What Makes a Minibinder Suit a Bacterial DUF5069 Domain-Containing Protein

The target is a DUF5069 domain-containing protein from Bacteria, and the binder is a minibinder of 79 residues.

Target sequence: MDLRTSRPRSPYATVGGIRFLPRTIDKMRAHLSGTAGDYVAHTGASRTIFRLFGISSGTFEEIVKANQTDEEILVALMGVKKLTPAEIDRFSNGLFMRVACWWLRNDCDPS
Starting design: NKFRKDFDGLDPIEYILFKKVLILAYFAGNSTDVDTKITLLKIMIEIFKFLTRYNPGNEKFKEILEDVRRELRKAEEEQ

Every structure and every outcome below was computed, not measured, so whether any of these designs really binds is unknown.

Problem: The starting design is the first best design so far. Its Tyr15 lies in helix 1 and its Lys60 in helix 3. What does the double mutant Y15W + K60H do?
Solution: Y15W + K60H is predicted to be harmful, and the starting design stays in place. There, Tyr15 packs against the target's Trp103 and Lys60 against its Trp102. The model finds no dependable placement for the mutant, so its new contacts cannot be read. Both replacements alter side chains that already touch tryptophans, and the result cannot be assigned to either one.

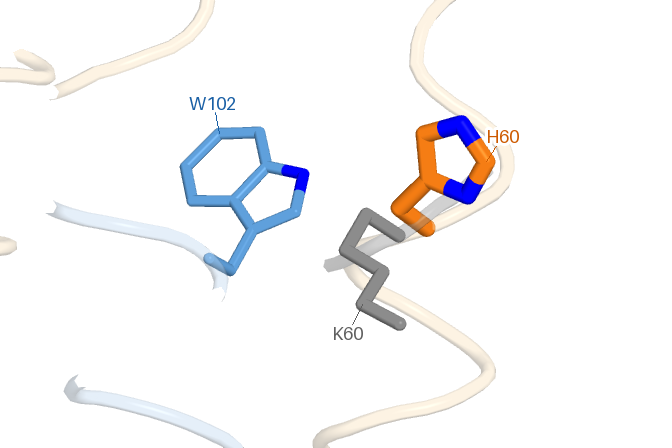
Close-up of K60H, with the mutant laid onto the earlier design's pose: old side chain gray, new one orange, target Trp102 blue. Here and below, any dashes link polar atoms that lie close in one sampled model; only those that persist from model to model count as bonds in the text.

Problem: Asp67 and Val68 are neighbors in helix 3. How does the mutant D67T + V68A compare?
Solution: D67T + V68A underperforms the best design so far in silico and is not kept. Asp67 forms a salt bridge with the target's Arg98, while Val68 packs on Leu95. Threonine has no charge to offer Arg98, and alanine is smaller than valine, so a weaker hold on both residues is a fair inference. The mutant's own pose is too uncertain to confirm it, and the two effects are not separated.

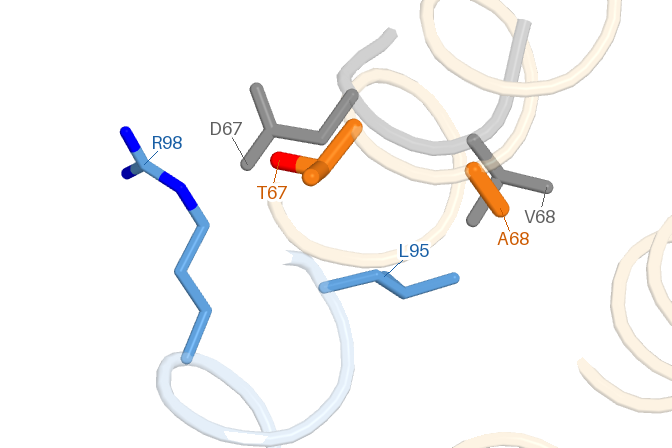
Close-up of D67T and V68A, with target residues Leu95 and Arg98.

Problem: Asp8 sits in the loop before helix 1, and Gly29 lies far along that helix. What follows from D8L + G29Y?
Solution: Predicted affinity increases, and D8L + G29Y becomes the best design so far. Asp8 had only a loose approach to the target's Arg105 and Asn106; Leu8 packs on Trp103, and its backbone hydrogen-bonds to Arg105. Gly29 had no steady contact, whereas Tyr29 packs on Arg90 and Phe91 and hydrogen-bonds to Arg90. There are costs: Leu10 leaves Trp102, Leu22 leaves Phe96, and Tyr26 loses its hydrogen bond to Arg51. The likely reason for the net gain is added side-chain surface at two sparsely used positions, though neither replacement is tested alone.

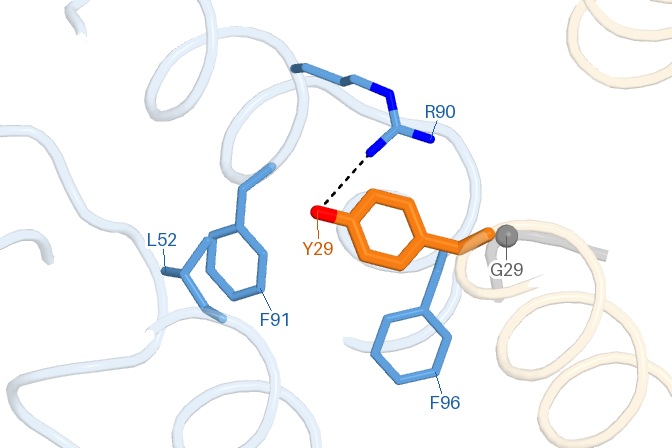
Close-up of G29Y, with target residues Leu52, Arg90, Phe91 and Phe96.

Problem: Lys60 in helix 3 is replaced by an acid of opposite charge. Is K60E an improvement?
Solution: No, K60E is less likely to bind, by the model, and the best design so far is unchanged. Yet the contacts look richer. Lys60 packs on the target's Trp102; Glu60 keeps that contact and adds a salt bridge with Arg98, which the binder's Glu63 also reaches. The listed contacts do not explain the drop, a reminder that a new salt bridge does not guarantee a better prediction.

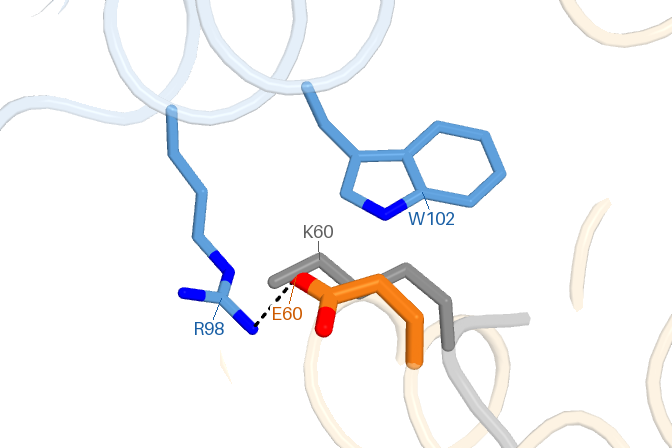
Close-up of K60E, with target residues Arg98 and Trp102.

Problem: Tyr26 is in helix 1 and Glu63 in helix 3. What happens when Y26F + E63P removes a hydroxyl from one and puts proline at the other?
Solution: Y26F + E63P is predicted to be severely harmful, and it is dropped. In the best design so far, Tyr26 packs on the target's Thr48 and Phe96, while Glu63 has no steady contact. No reliable pose emerges for the mutant. Proline commonly disrupts helices, so E63P may be the heavier burden, but this pair alone cannot show that.

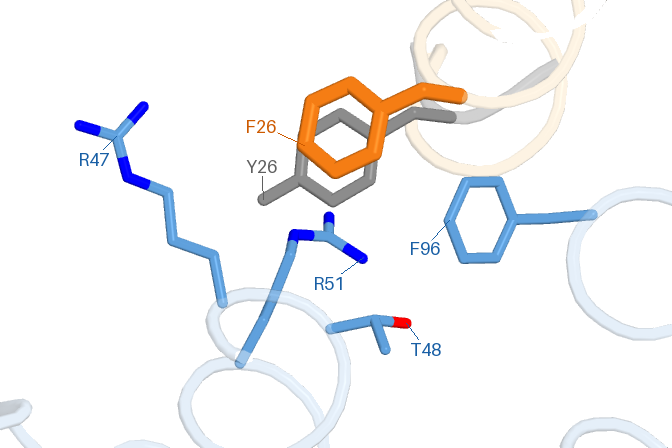
Close-up of Y26F, with target residues Arg47, Thr48, Arg51 and Phe96.

Problem: Leu22 is in helix 1 and Phe61 in helix 3. How does L22G + F61M fare?
Solution: Predicted affinity decreases by a large margin, and the best design so far remains. Leu22 packs on the target's Val99, Ala100 and Trp103, whereas Phe61 only comes near Trp102. Glycine has no side chain to fill leucine's place, which probably contributes to the loss. The mutant has no trustworthy pose, and the share due to F61M is unknown.

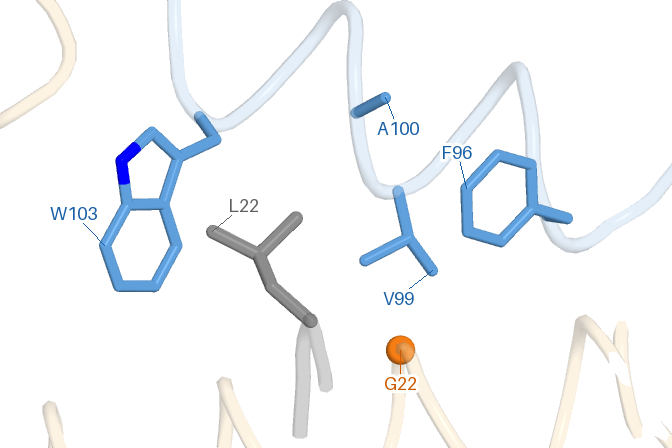
Close-up of L22G, with target residues Phe96, Val99, Ala100 and Trp103.

Problem: Asp67 in helix 3 is replaced by serine, which is small and polar but uncharged. Is D67S tolerated?
Solution: D67S is predicted to be harmful, so aspartate stays. Asp67 packs on the target's Arg98 and forms a salt bridge with it; Ser67 keeps only a hydrogen bond. Tyr29 also loses its hydrogen bond to Arg90. As a single replacement, this supports the inference that Arg98 is better matched by a negative charge than by a neutral polar group.

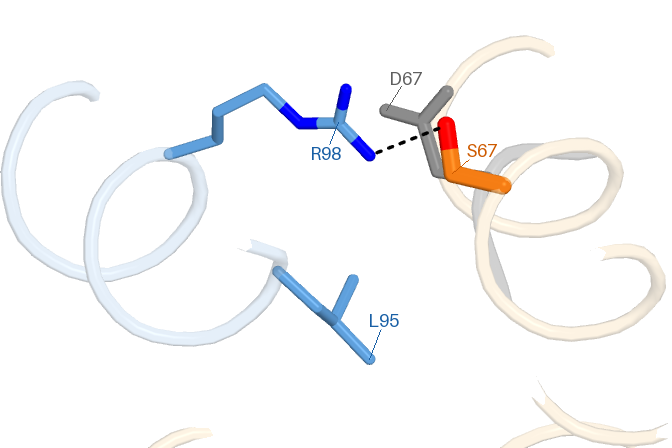
Close-up of D67S, with target residues Leu95 and Arg98.

Problem: Phe7 is in the first loop and Phe18 in helix 1. What does F7V + F18Y change?
Solution: F7V + F18Y outperforms the best design so far in silico and takes its place. Val7 keeps the backbone hydrogen bond to the target's Asn106 and packs there, giving up Phe7's contact with the target's Arg7. Tyr18 still packs on Val99, Trp102 and Trp103, and its side chain adds a hydrogen bond to the backbone of Val99. Leu10 and Phe61 now reach Trp102, and Val21 reaches Val99. The added hydroxyl plausibly helps, but the pair shares the credit.

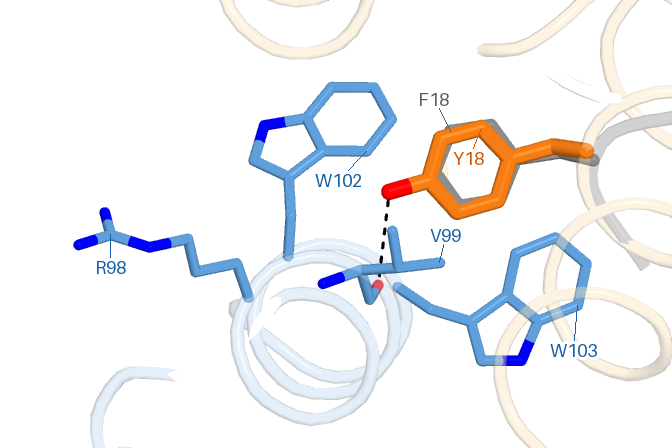
Close-up of F18Y, with target residues Arg98, Val99, Trp102 and Trp103.

Problem: Ala25 is a small residue in helix 1. Would a larger apolar side chain, A25L, serve better?
Solution: A25L is far less likely to bind, by the model, and alanine is retained. Ala25 packs on the target's Phe96; Leu25 touches Leu95, Phe96 and Val99. Meanwhile Val21 loses Val99, and Tyr29 loses both its packing and its hydrogen bond at Arg90. The inference is that leucine is too bulky here and disturbs its neighbors' contacts.

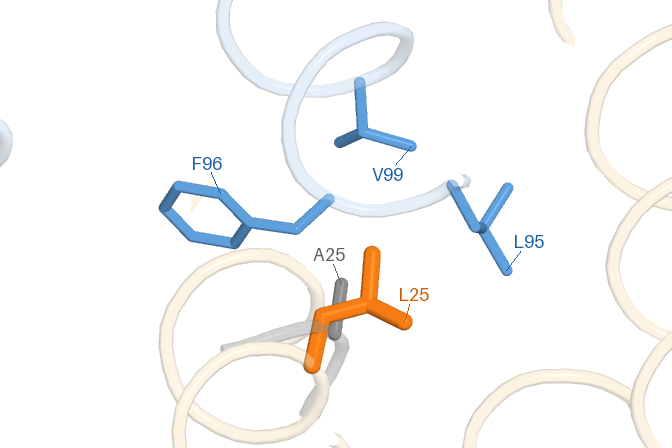
Close-up of A25L, with target residues Leu95, Phe96 and Val99.

Problem: Phe3 and Arg4 lie in the loop near the start of the chain. What is the effect of F3Y + R4N?
Solution: F3Y + R4N underperforms in silico, and the best design so far stands. Tyr3 packs on the target's Asp107, which Phe3 scarcely met. Arg4, however, had packed on Asp107 and formed a salt bridge with it, and Asn4 has no steady contact. Losing that positive charge is a likely cause, though F3Y is not tested separately.

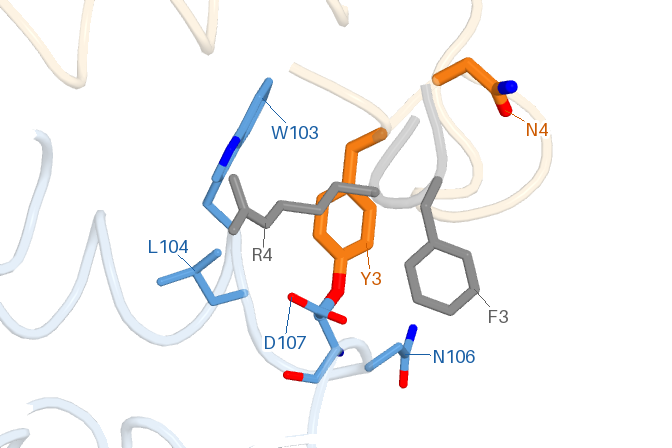
Close-up of F3Y and R4N, with the old binder laid onto the new pose and target residues Trp103, Leu104, Asn106 and Asp107.

Problem: Tyr18 returns to phenylalanine while Lys60 becomes glutamate. Where does Y18F + K60E land?
Solution: Predicted affinity decreases, and neither replacement is carried forward. Phe18 keeps its packing on the target's Val99, Trp102 and Trp103 but loses the hydrogen bond to Val99's backbone. Glu60 again packs on Trp102 and pairs with Arg98. K60E alone was also unfavorable in an earlier background, so it probably contributes here; the part played by Y18F stays open.

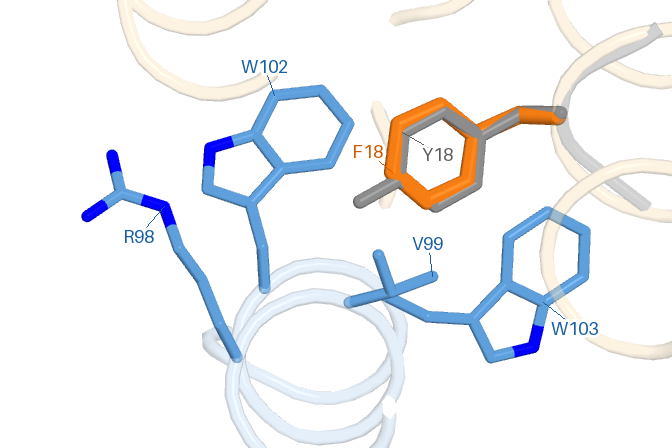
Close-up of Y18F, with target residues Arg98, Val99, Trp102 and Trp103.

Problem: The same Y18F is now joined to an uncharged, flexible side chain at position 60. How does Y18F + K60M do?
Solution: Y18F + K60M is predicted to be strongly harmful and is set aside. The hydrogen bond to the target's Val99 backbone is lost again. Met60 still packs on Trp102, but Phe61 no longer does, and Tyr26 loses Thr48. One inference is that packing alone does not replace lysine's positive charge beside an aromatic ring, although the pair leaves this unproven.

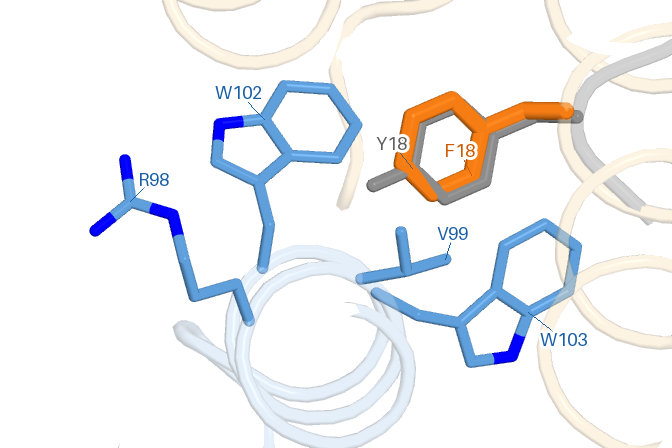
Close-up of Y18F in the mutant with K60M, with target residues Arg98, Val99, Trp102 and Trp103.

Problem: Tyr26 and Tyr29 both lie in helix 1. Do their hydroxyls matter when Y26F + Y29F removes them together?
Solution: Y26F + Y29F is predicted to be harmless, about level with the best design so far, which is kept. Phe26 still packs on the target's Thr48 and Phe96 and also touches Arg47 and Arg51. Phe29 retains its packing on Arg90, Phe91 and Phe96 but loses the hydrogen bonds to Arg90. The shared aromatic rings probably supply most of what these positions offer.

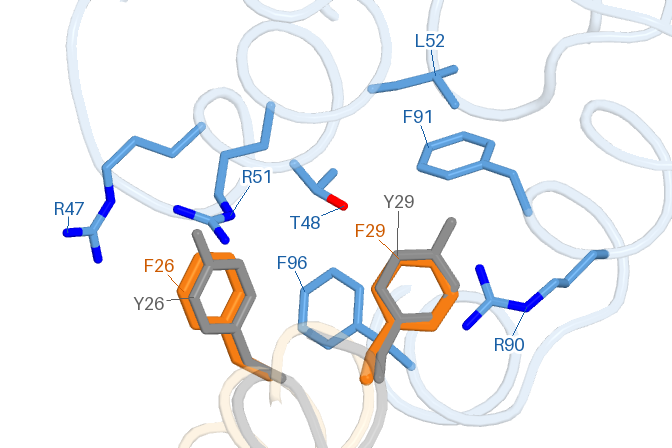
Close-up of Y26F and Y29F, with target residues Arg47, Thr48, Arg51, Leu52, Arg90, Phe91 and Phe96.

Problem: Asn30, near the end of helix 1, is replaced by a longer, apolar residue. What does N30M do?
Solution: N30M is predicted to be very helpful, a large gain that makes it the best design so far. Asn30 packs on the target's Arg51 and hydrogen-bonds to it; Met30 still packs there and makes a hydrogen bond through its backbone. Phe3 gains Trp103 and Leu104. Tyr29 gains Thr48 but gives up Arg90 and Phe96. Methionine's larger apolar surface may suit the site better, yet the contacts do not fully account for so large a gain.

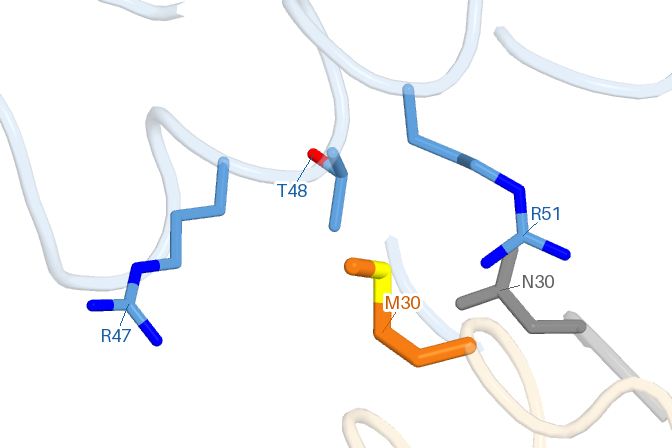
Close-up of N30M, with target residues Arg47, Thr48 and Arg51.

Problem: With Met30 in place, Tyr26 is tested alone. Does Y26F matter now?
Solution: Y26F is predicted to be neutral, and tyrosine stays. Both side chains pack on the target's Arg47, Thr48 and Phe96. The unchanged contacts fit the inference that the ring matters more than the hydroxyl, and they add to the suspicion that proline did most of the damage in Y26F + E63P.

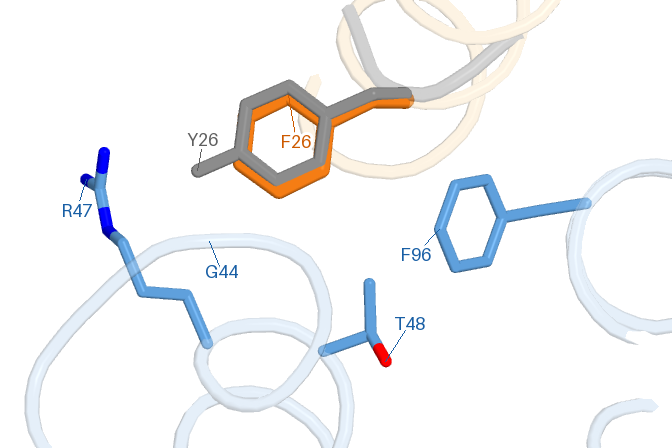
Close-up of Y26F, with target residues Gly44, Arg47, Thr48 and Phe96.

Problem: Arg4, in the first loop, is exchanged for another positively charged residue. What does R4K change?
Solution: R4K makes almost no difference to predicted affinity, and arginine is kept. In the current pose neither Arg4 nor Lys4 has a steady target contact. Nearby, Phe3 trades Trp103 for Asp107, and Phe61 gains Trp102. Preserved positive charge and the lack of a firm contact both fit a neutral result.

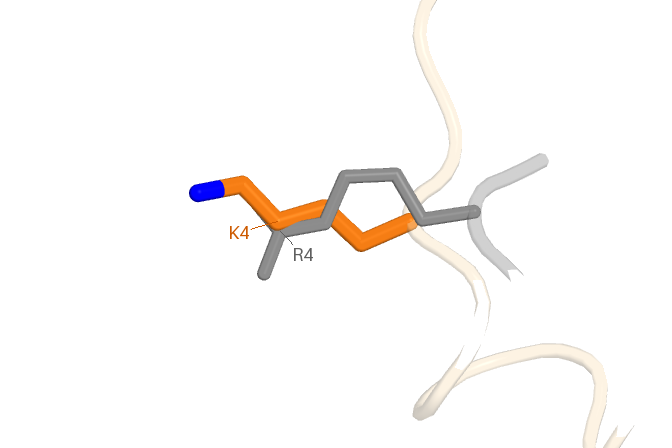
Close-up of R4K, where no target residue is close enough to be drawn.

Problem: Lys74 is in helix 3, and K74E reverses its charge. Does that affect the prediction?
Solution: K74E is predicted to be harmless, with no meaningful change, so lysine remains. Neither side chain has a steady contact with the target, which probably explains why even a charge reversal matters little.

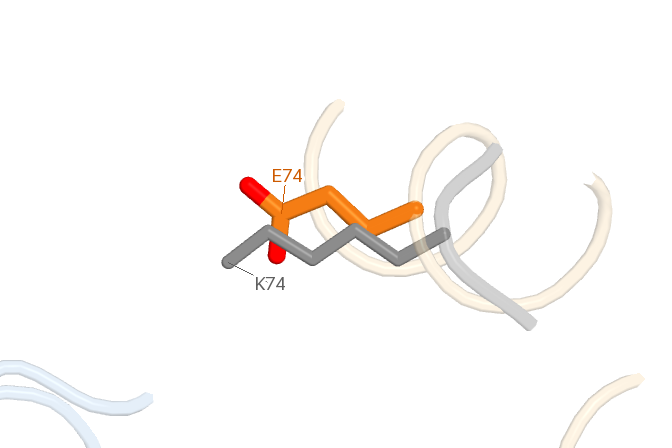
Close-up of K74E, where no target residue is close enough to be drawn.

The best design overall is therefore the N30M mutant, which carries D8L + G29Y + F7V + F18Y + N30M and is predicted to be far better than the starting design.

Final design: NKFRKDVLGLDPIEYILYKKVLILAYFAYMSTDVDTKITLLKIMIEIFKFLTRYNPGNEKFKEILEDVRRELRKAEEEQ

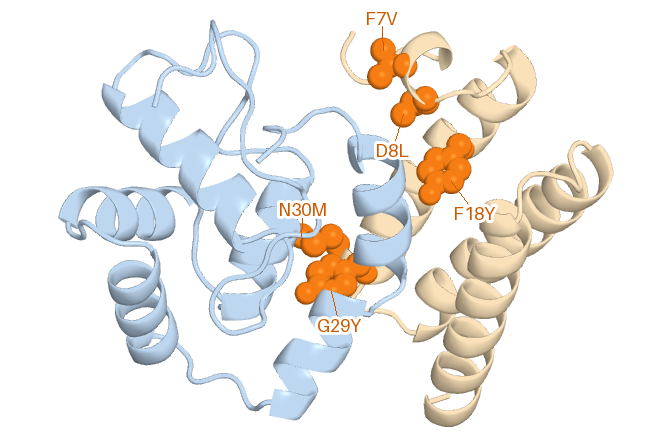
The whole final complex, with the target pale blue, the binder pale orange, and the side chains that differ from the start shown as orange spheres.

What does this target want from a binder? The predictions favor a helix 1 that lays apolar and aromatic side chains along the target's Phe96, Val99, Trp102 and Trp103. Leucine suits position 22, while position 25 should stay small, since leucine there is strongly unfavorable. Aromatic rings suit positions 26 and 29, where the hydroxyls appear dispensable. Tyrosine at 18 is a reasonable choice, but its hydroxyl was never tested alone. Methionine at 30, beside Arg51, has the clearest support of any replacement. In the first loop, leucine at 8 can cover Trp103, and a positive charge at 4 seems prudent near Asp107, though both lessons come from paired replacements.

In helix 3, the predictions favor aspartate at 67 to face Arg98, and lysine at 60 against Trp102. Glutamate at 60 is unfavorable even alone; histidine and methionine there were seen only in losing pairs. Valine at 68 fits Leu95, but its own contribution is unresolved. The things to avoid are neutral replacements for Asp67, extra bulk at 25 and, more tentatively, proline within helix 3. Position 74, away from the contacts, appears free to vary.